How does an antibody loop settle onto a surface where aromatic rings lie among charged groups? Covering the rings shields them from water, but burying a neighboring charge is costly unless it finds a polar partner. That is the problem a nanobody faces at this site on a putative cupin superfamily protein from Pseudomonadota. All structures and outcomes here come from computer prediction, not measurement.

The target: MPTRLCRAAALTAALILTSTAYGEVIKPIKSSRAEIAGAIFSKPGVSVEHGPDGTSSTDAPVHTSADGAFQTGMYKSGPFREEIAASPGFPYEEFLYFVSGGVRLTSSDGSSMTVRAGESVTIPKGWSGVFETKGYTKIYVIYDAAAASRK

The starting nanobody: QVQLVETGGGLVQPGGSLRLSCTASGFTFSTYSMYWVRQAPGKGLEWLSGISGSGSSTSYARSVKGRFTISRDNAKNTLYLQMNSLQPDDTAVYFCVKGFLASPKPGGFGVWGQGTQVTVSS

Backbone model:
């Protein structure tokens, strides 16, 4: 049974492929209020990790530059405490804005701060200390110079 | 102290297979995501694969999807990379990488093993 629609569809598919070869326009990427409130974590491409005592975390990346150095997204986590040793320290520059929950950061000299929902903190690469949370949701921006060098 | 030791590298002919192992110590292995990364001669680092702490979630770079399989045995504190259909372009030092809890990504600066050499040549 010859299908004229299959032949026409093949030619139409070629025309569709021709229109997709028109050229790509670089577009901005919006995170809506609903996404920031949590809907982003239900989208394709999220990663779920399981930590101690059944605690989980979810990463929702939004954008990664071609060289990998510039990264934006959202992340949520349950409770944890992690000591970040001075060698090598925190692995990259990170800006964190807390949508919910927060963190206590204790630097190696014993000084500490609490960052709550509606606040932000920037952790410079090489920071050492204790990162401690009862859970949070954040918007993040990461600059990882080493990723650019590795590409 | 955290230690990651890769083994299982070697010389293999094109089309061959190798299984890499990474033995972990000094941390609660099952709580951390783990990754494989490689560095070919004269090239930058290439992320290959990742696996969640429980092993329930895996991910692969497009260059290795379908040929490589990441797995873990939490009872043995061991991470694996099964590599099939190896080609000369797979020649590299292969590294095992431990993730962080505080960061959403391995960042390329998680704790790394010493690496194991894989050479694919006829």
């Amino acid at each position: 049974m010859p299908t004229r629609l299959c032949r026409a569809a093949a030619l139409t598919a070629a025309l569709i492929l021709t229109s997709t070869a028109y050229g790509e326009v670089i577009k901005p990427i919006k995170s809506s209020r609903a996404e920031i409130a949590g809907a982003i974590f239900s989208k394709p491409g999220v990663s779920v990790e399981h930590g101690p005592d059944g605690t989980s975390s979810t990463d929702a990346p939004v954008h990664t530059s071609a060289d990998g150095a510039f990264q934006t997204g959202m992340y949520k986590s349950g409770p944890f405490r992690e000591e970040i040793a001075a060698s090598p320290g925190f692995p990259y520059e990170e800006f964190l804005y807390f949508v919910s929950g927060g963190v206590r950061l204790t630097s190696s000299d014993g000084s500490s701060m609490t960052v709550r929902a509606g606040e932000s903190v920037t952790i410079p690469k090489g920071w050492s200390g204790v990162f401690e949370t009862k859970g949070y949701t954040k918007i993040y921006v990461i600059y990882d110079a080493a990723a650019a060098s590795r590409k | 102290q955290v230690q990651l030791v890769e083994t299982g590298g070697g010389l293999v002919q094109p089309g061959g297979s190798l299984r890499l192992s990474c033995t972990a110590s000094g941390f609660t292995f099952s709580t951390y995501s783990m990754y494989w990364v490689r560095q070919a001669p004269g090239k930058g680092l290439e992320w290959l694969s990742g696996i969640s702490g429980s092993g329930s979630s895996t991910s692969y770079a497009r260059s290795v999807k379908g040929r490589f399989t990441i797995s873990r045995d939490n009872a043995k504190n061991t991470l694996y990379l099964q590599m099939n259909s190896l080609q000369p372009d797979d020649t590299a030092v292969y590294f095992c990488v431990k993730g962080f809890l505080a960061s959403p990504k391995p960042g390329g600066f998680g704790v790394w093993g010493q690496g194991t050499q894989v050479t694919v040549s006829s």

Numbering runs sequentially along each chain, not by an antibody scheme. Every replacement is in the binder, and each round modifies the best design so far, called the template.

Round 1 puts tryptophan in place of Ala102, a CDR3 loop residue that rests against target Phe80 and Phe131 and hydrogen-bonds through its backbone to Glu82. I'd call this a predicted loser for binding the target. No reliable pose emerges, perhaps because the indole is too large.

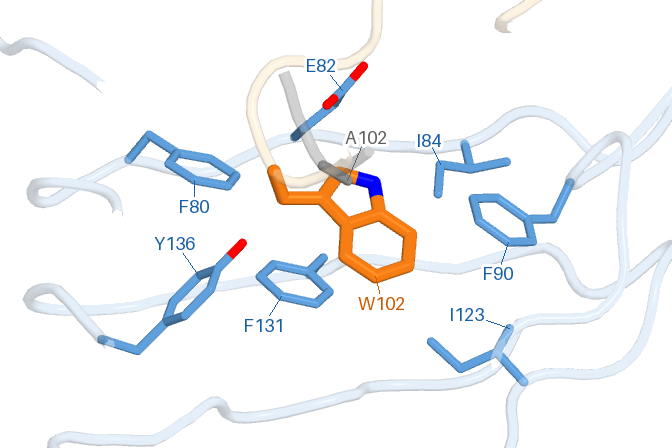
Tryptophan in place of Ala102 near target Phe80 and Phe131, with the old side chain gray, the new one orange and target residues blue. The close-ups each come from a single predicted structure, whose polar contacts are dashed; the discussion ignores those that don't recur across predictions.

Round 2 tries leucine in place of Pro104, which lies against target Asp59, Tyr75, Tyr140 and Ile142. Introduced into the binder, it compromises predicted affinity. The docking becomes uncertain; proline's ring may help shape the loop.

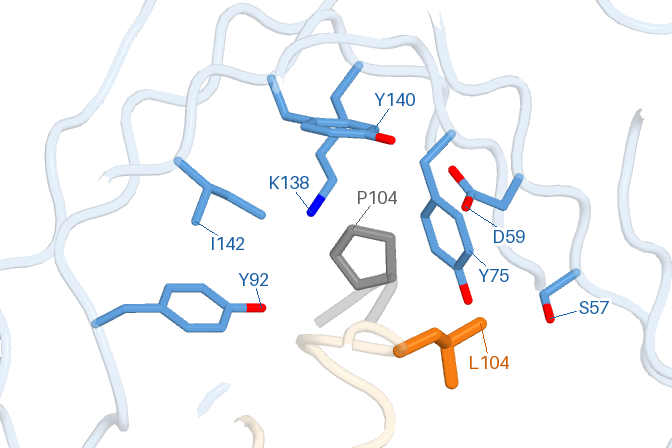
Leucine in place of Pro104, near target Tyr75 and Tyr140.

Round 3 repeats that leucine and adds phenylalanine in place of Ser30, a CDR1 residue with no consistent contact. Predicted binding verdict: worsened. The complex is again unresolved, so phenylalanine offers no evident rescue.

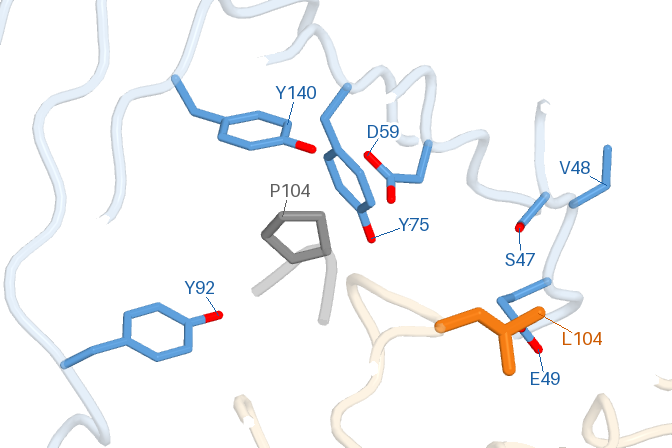
Leucine in place of Pro104, overlaid on the template's pose near target Tyr75.

Round 4 puts proline in place of Lys105 and arginine in place of Gly107. The lysine makes a salt bridge to target Asp59 and a backbone hydrogen bond to Tyr92; the glycine grazes target Tyr92, Asp144 and Arg150. The pair is a predicted loss for binding. No dependable contacts emerge, though both replacements could restrict the backbone.

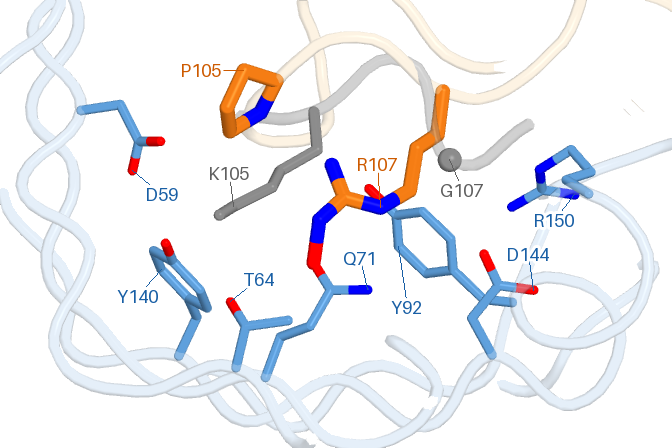
Proline and arginine in place of Lys105 and Gly107, near target Asp59 and Tyr92.

Round 5 combines proline in place of CDR2's Ser57, which brushes target Val48, with isoleucine in place of Ser103, which hydrogen-bonds to target Tyr92. I'd call the combination a loser for modelled binding. Its placement is unclear, and losing the Ser103 hydroxyl is one possible cause.

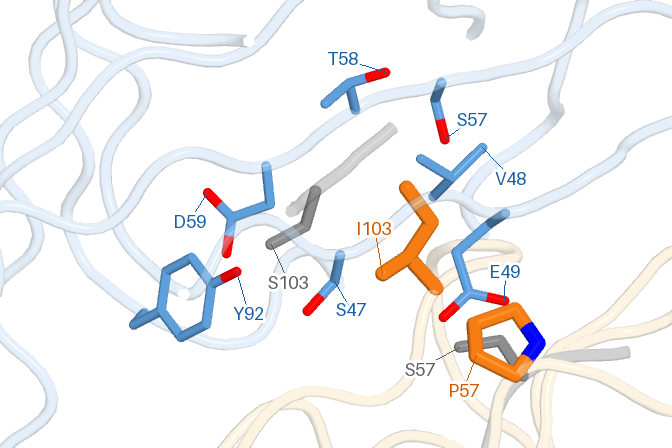
Proline and isoleucine in place of Ser57 and Ser103, overlaid on the template's pose with target Val48 and Tyr92.

Round 6 tries histidine in place of Lys105, the partner of target Asp59, and lysine in place of the lightly touching Gly107. Together they compromise expected affinity. With no trustworthy pose, the blame cannot be divided.

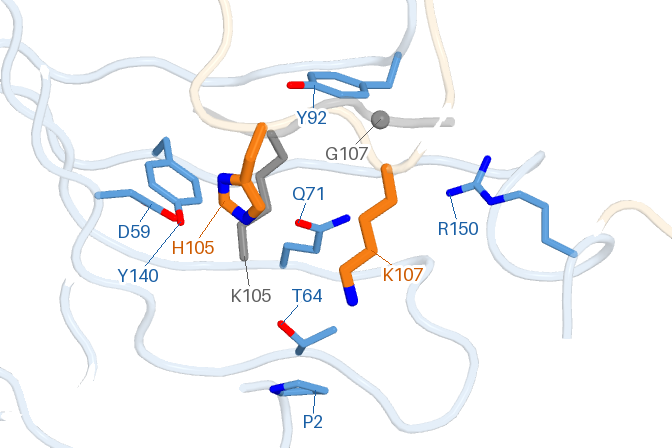
Histidine and lysine in place of Lys105 and Gly107, near target Asp59 and Arg150.

Round 7 puts lysine in place of the unengaged Ser30 and tyrosine in place of Leu101, which touches target Phe80 and Glu82 and makes backbone hydrogen bonds to Tyr75 and Glu82. Computed binding verdict: worsened. The arrangement is uncertain, but a rigid ring may fit poorly at 101.

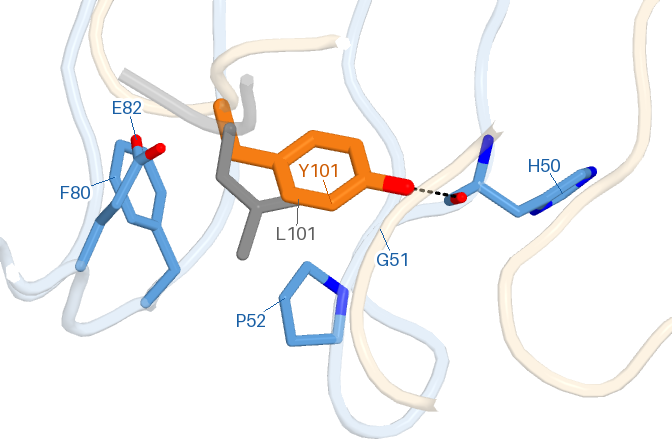
Tyrosine in place of Leu101, near target Phe80 and Glu82.

Round 8 uses leucine in place of Phe100, which contacts target Glu82 and Pro91, and glycine in place of Ala102, beside target Phe80 and Phe131. This is a modelled loss for binding. No convincing complex forms, possibly because both replacements remove nonpolar surface.

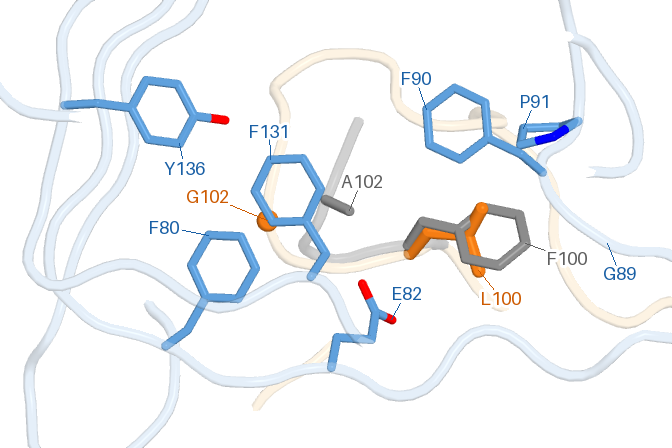
Leucine and glycine in place of Phe100 and Ala102, overlaid on the template's pose near target Pro91 and Phe131.

Round 9 puts tyrosine in place of both Lys98, which skims target Glu82, and Ser103, the partner of target Tyr92. I'd call this a predicted loser for binding. There is no firm pose to explain it, although two added rings could crowd CDR3.

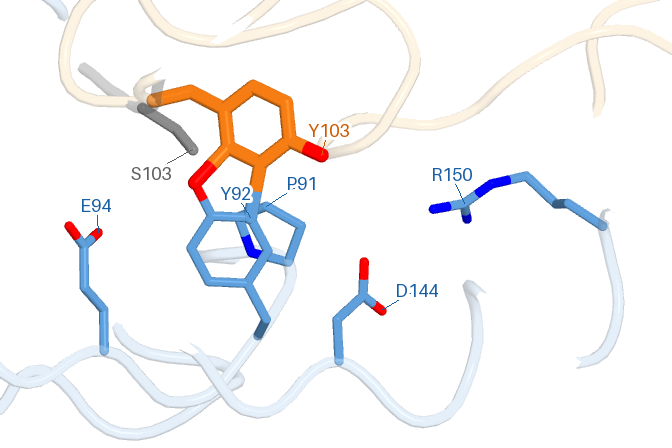
Tyrosine in place of Ser103, near target Pro91 and Tyr92.

Round 10 tries proline in place of Ser54, a CDR2 residue just reaching target His50. Introduced into the binder, it roughly conserves predicted affinity. Proline grazes target His50, Gly51 and Pro52, and binder Ala102 gains a backbone hydrogen bond to target Lys138. This edge seems tolerant, but the starting design remains the template.

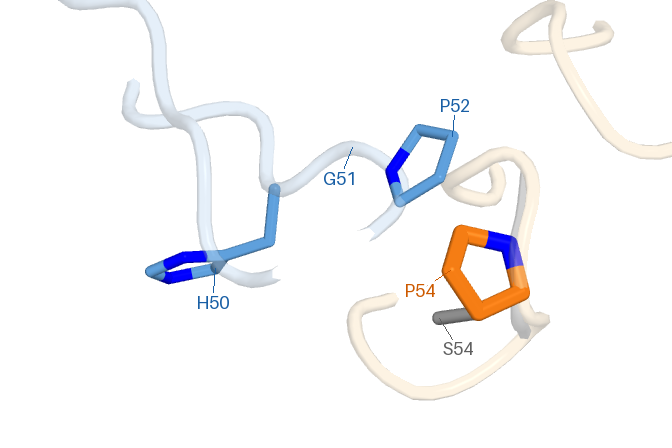
Proline in place of Ser54 near target His50, with the old binder overlaid on the new pose.

Round 11 pairs isoleucine in place of Phe100, against target Glu82 and Pro91, with tryptophan in place of Phe109, against target Ala146. Predicted binding verdict: improved. In a shifted pose, isoleucine meets target Ile84, Phe90 and Pro91, while tryptophan lies on target Arg150. Binder Ser54 gains a hydrogen bond to target Glu49, and binder Ser103 adds bonds to target Tyr92 and Glu94, though the binder's Ala102 and Pro104 lose some packing.

A branched aliphatic group may suit that nonpolar patch, and an indole offers arginine a broad aromatic face. Either could be responsible, and both enter the template.

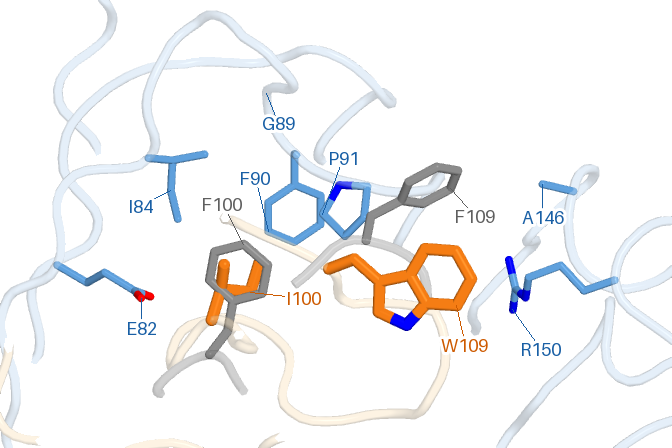
Isoleucine and tryptophan in place of Phe100 and Phe109, near target Ile84, Pro91 and Arg150.

Round 12 puts serine in place of Gly53, whose backbone hydrogen-bonds to target Glu49, and methionine in place of Gly108, which brushes target Pro91 and Tyr92. The pair is an expected loss for binding. The binder moves, methionine finds no lasting partner, and binder positions 52 to 54 lose their bonds to target Glu49. Loosening this CDR2 anchor plausibly explains the decline.

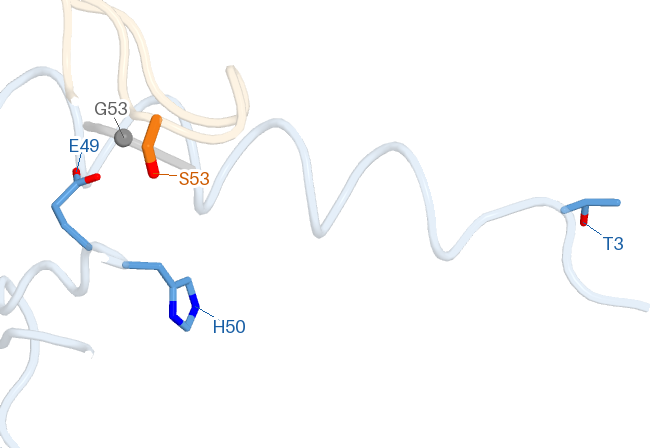
Serine in place of Gly53, near target Glu49 and His50.

Round 13 tests histidine in place of Lys105 alone. The lysine now pairs with target Asp59, touches Tyr140 and Ile142, and hydrogen-bonds to Tyr140. I'd call histidine a predicted winner for binding the target. As the pose adjusts, it nestles against target Tyr75, Tyr140 and Ile142, hydrogen-bonding to Lys138 and, through its backbone, Tyr92. Binder Pro106 gains a backbone bond to target Gln71.

A compact polar ring apparently repays the lost salt bridge, and it joins the template. Round 6 may therefore have suffered from its lysine at 107 or from its different template.

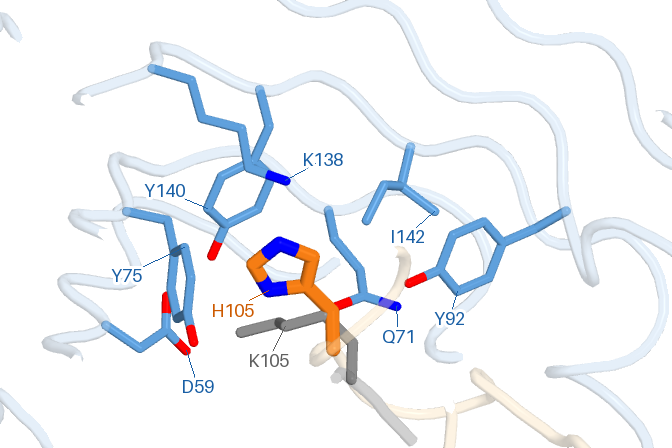
Histidine in place of Lys105, among target Tyr75, Lys138 and Tyr140.

Round 14 puts arginine in place of Leu101, against target Phe80 and Glu82, and serine in place of Pro106, against target Gln71. Together they improve computed affinity. Arginine still touches target Phe80, both positions keep their backbone hydrogen bonds, and binder Tyr32 now meets target Glu82. Positive charge may suit this acidic neighborhood, or serine may relax the loop; the contacts do not decide. Both are carried forward.

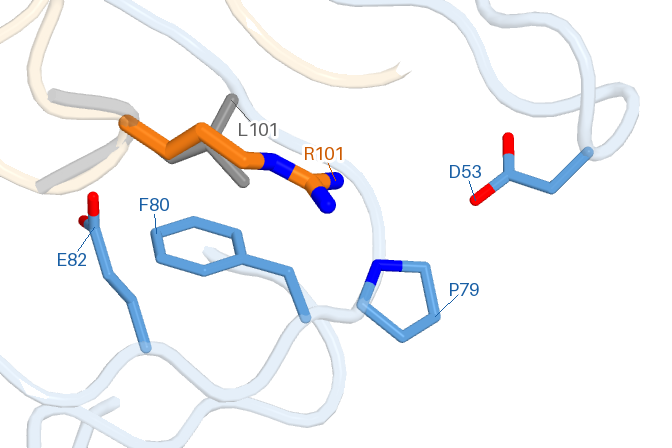
Arginine in place of Leu101, near target Asp53, Phe80 and Glu82.

Round 15 tries tyrosine in place of Arg101, on target Phe80, and phenylalanine in place of His105, the hydrogen-bond partner of target Lys138. Predicted binding verdict: greatly worsened. No credible pose remains. Phenylalanine cannot reproduce histidine's side-chain bond, but tyrosine at 101 also featured in round 7, so either may be at fault.

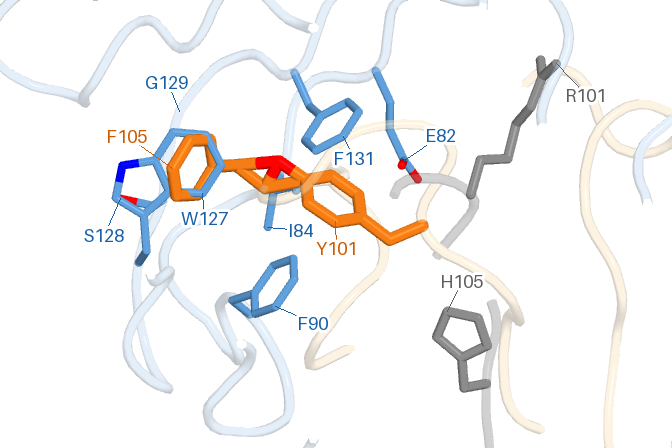
Tyrosine and phenylalanine in place of Arg101 and His105, overlaid on the template's pose with target Glu82 and Phe131.

Round 16 puts tyrosine in place of Gly108, which only skims target Pro91 and Tyr92. This is a large predicted loss for binding. Tyrosine reaches target Ala146 and hydrogen-bonds to Arg150, and the shifted binder brings its Thr31 onto target Pro52. However, binder Ser103 loses its backbone bond to target Tyr92, while the binder's Tyr32 and His105 leave target Glu82 and Tyr75, respectively. Peripheral contacts seem to come at the center's expense.

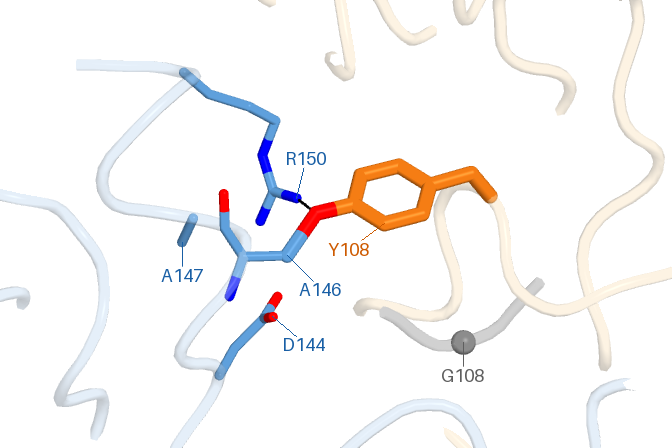
Tyrosine in place of Gly108 near target Ala146 and Arg150, with the old binder overlaid on the new pose.

Round 17 returns to leucine in place of Pro104, which now rests on target Tyr75. Introduced into this template, it severely compromises predicted affinity. Leucine touches target Tyr75 and Tyr140 and makes a backbone bond to Tyr92, but the pose moves. Binder Ile100 leaves target Pro91, binder His105 leaves target Tyr75, and binder Ser103 loses its backbone bond. Proline probably holds its neighbors in register.

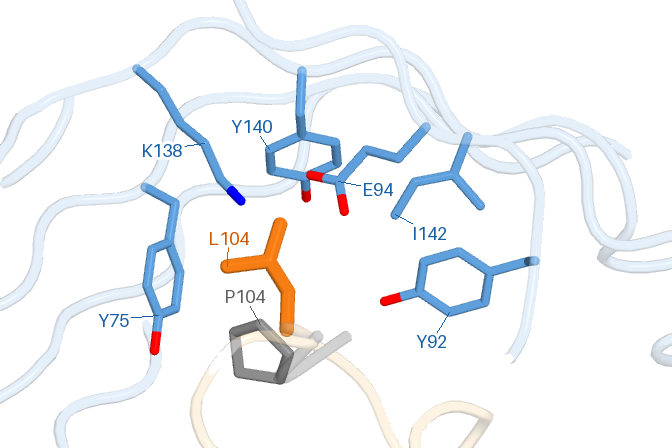
Leucine in place of Pro104, near target Tyr75, Tyr92 and Tyr140.

The best design overall is the template from round 14, carrying Ile100, Arg101, His105, Ser106 and Trp109. It is predicted to bind far better than the start, with moderate confidence in its interface.

Its sequence: QVQLVETGGGLVQPGGSLRLSCTASGFTFSTYSMYWVRQAPGKGLEWLSGISGSGSSTSYARSVKGRFTISRDNAKNTLYLQMNSLQPDDTAVYFCVKGIRASPHSGGWGVWGQGTQVTVSS

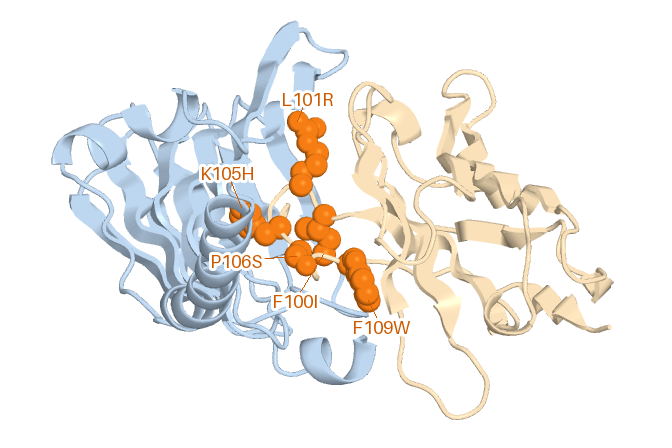
The final complex, with the target pale blue, the binder pale orange and side chains that differ from the start as orange spheres.

Against this target, the predictions favor an interface carried by binder positions 100 to 106. They prefer branched, nonpolar isoleucine at 100, small alanine at 102 against the target's phenylalanines, serine at 103 beside target Tyr92, and proline at 104. The clearest single gain is histidine at 105, a ring that both packs and hydrogen-bonds. Arginine at 101, serine at 106 and tryptophan at 109 also fit, though, like the isoleucine, each is supported only as half of a pair. CDR2's serines add a polar anchor at target Glu49 and His50.

The predictions disfavor bulk at 102 and 108 and leucine at 104. Less directly, they warn against tyrosine at 101, phenylalanine at 105 and larger residues at 103 or 107. Above all, they favor side chains that meet the target while leaving the loop's backbone hydrogen bonds intact.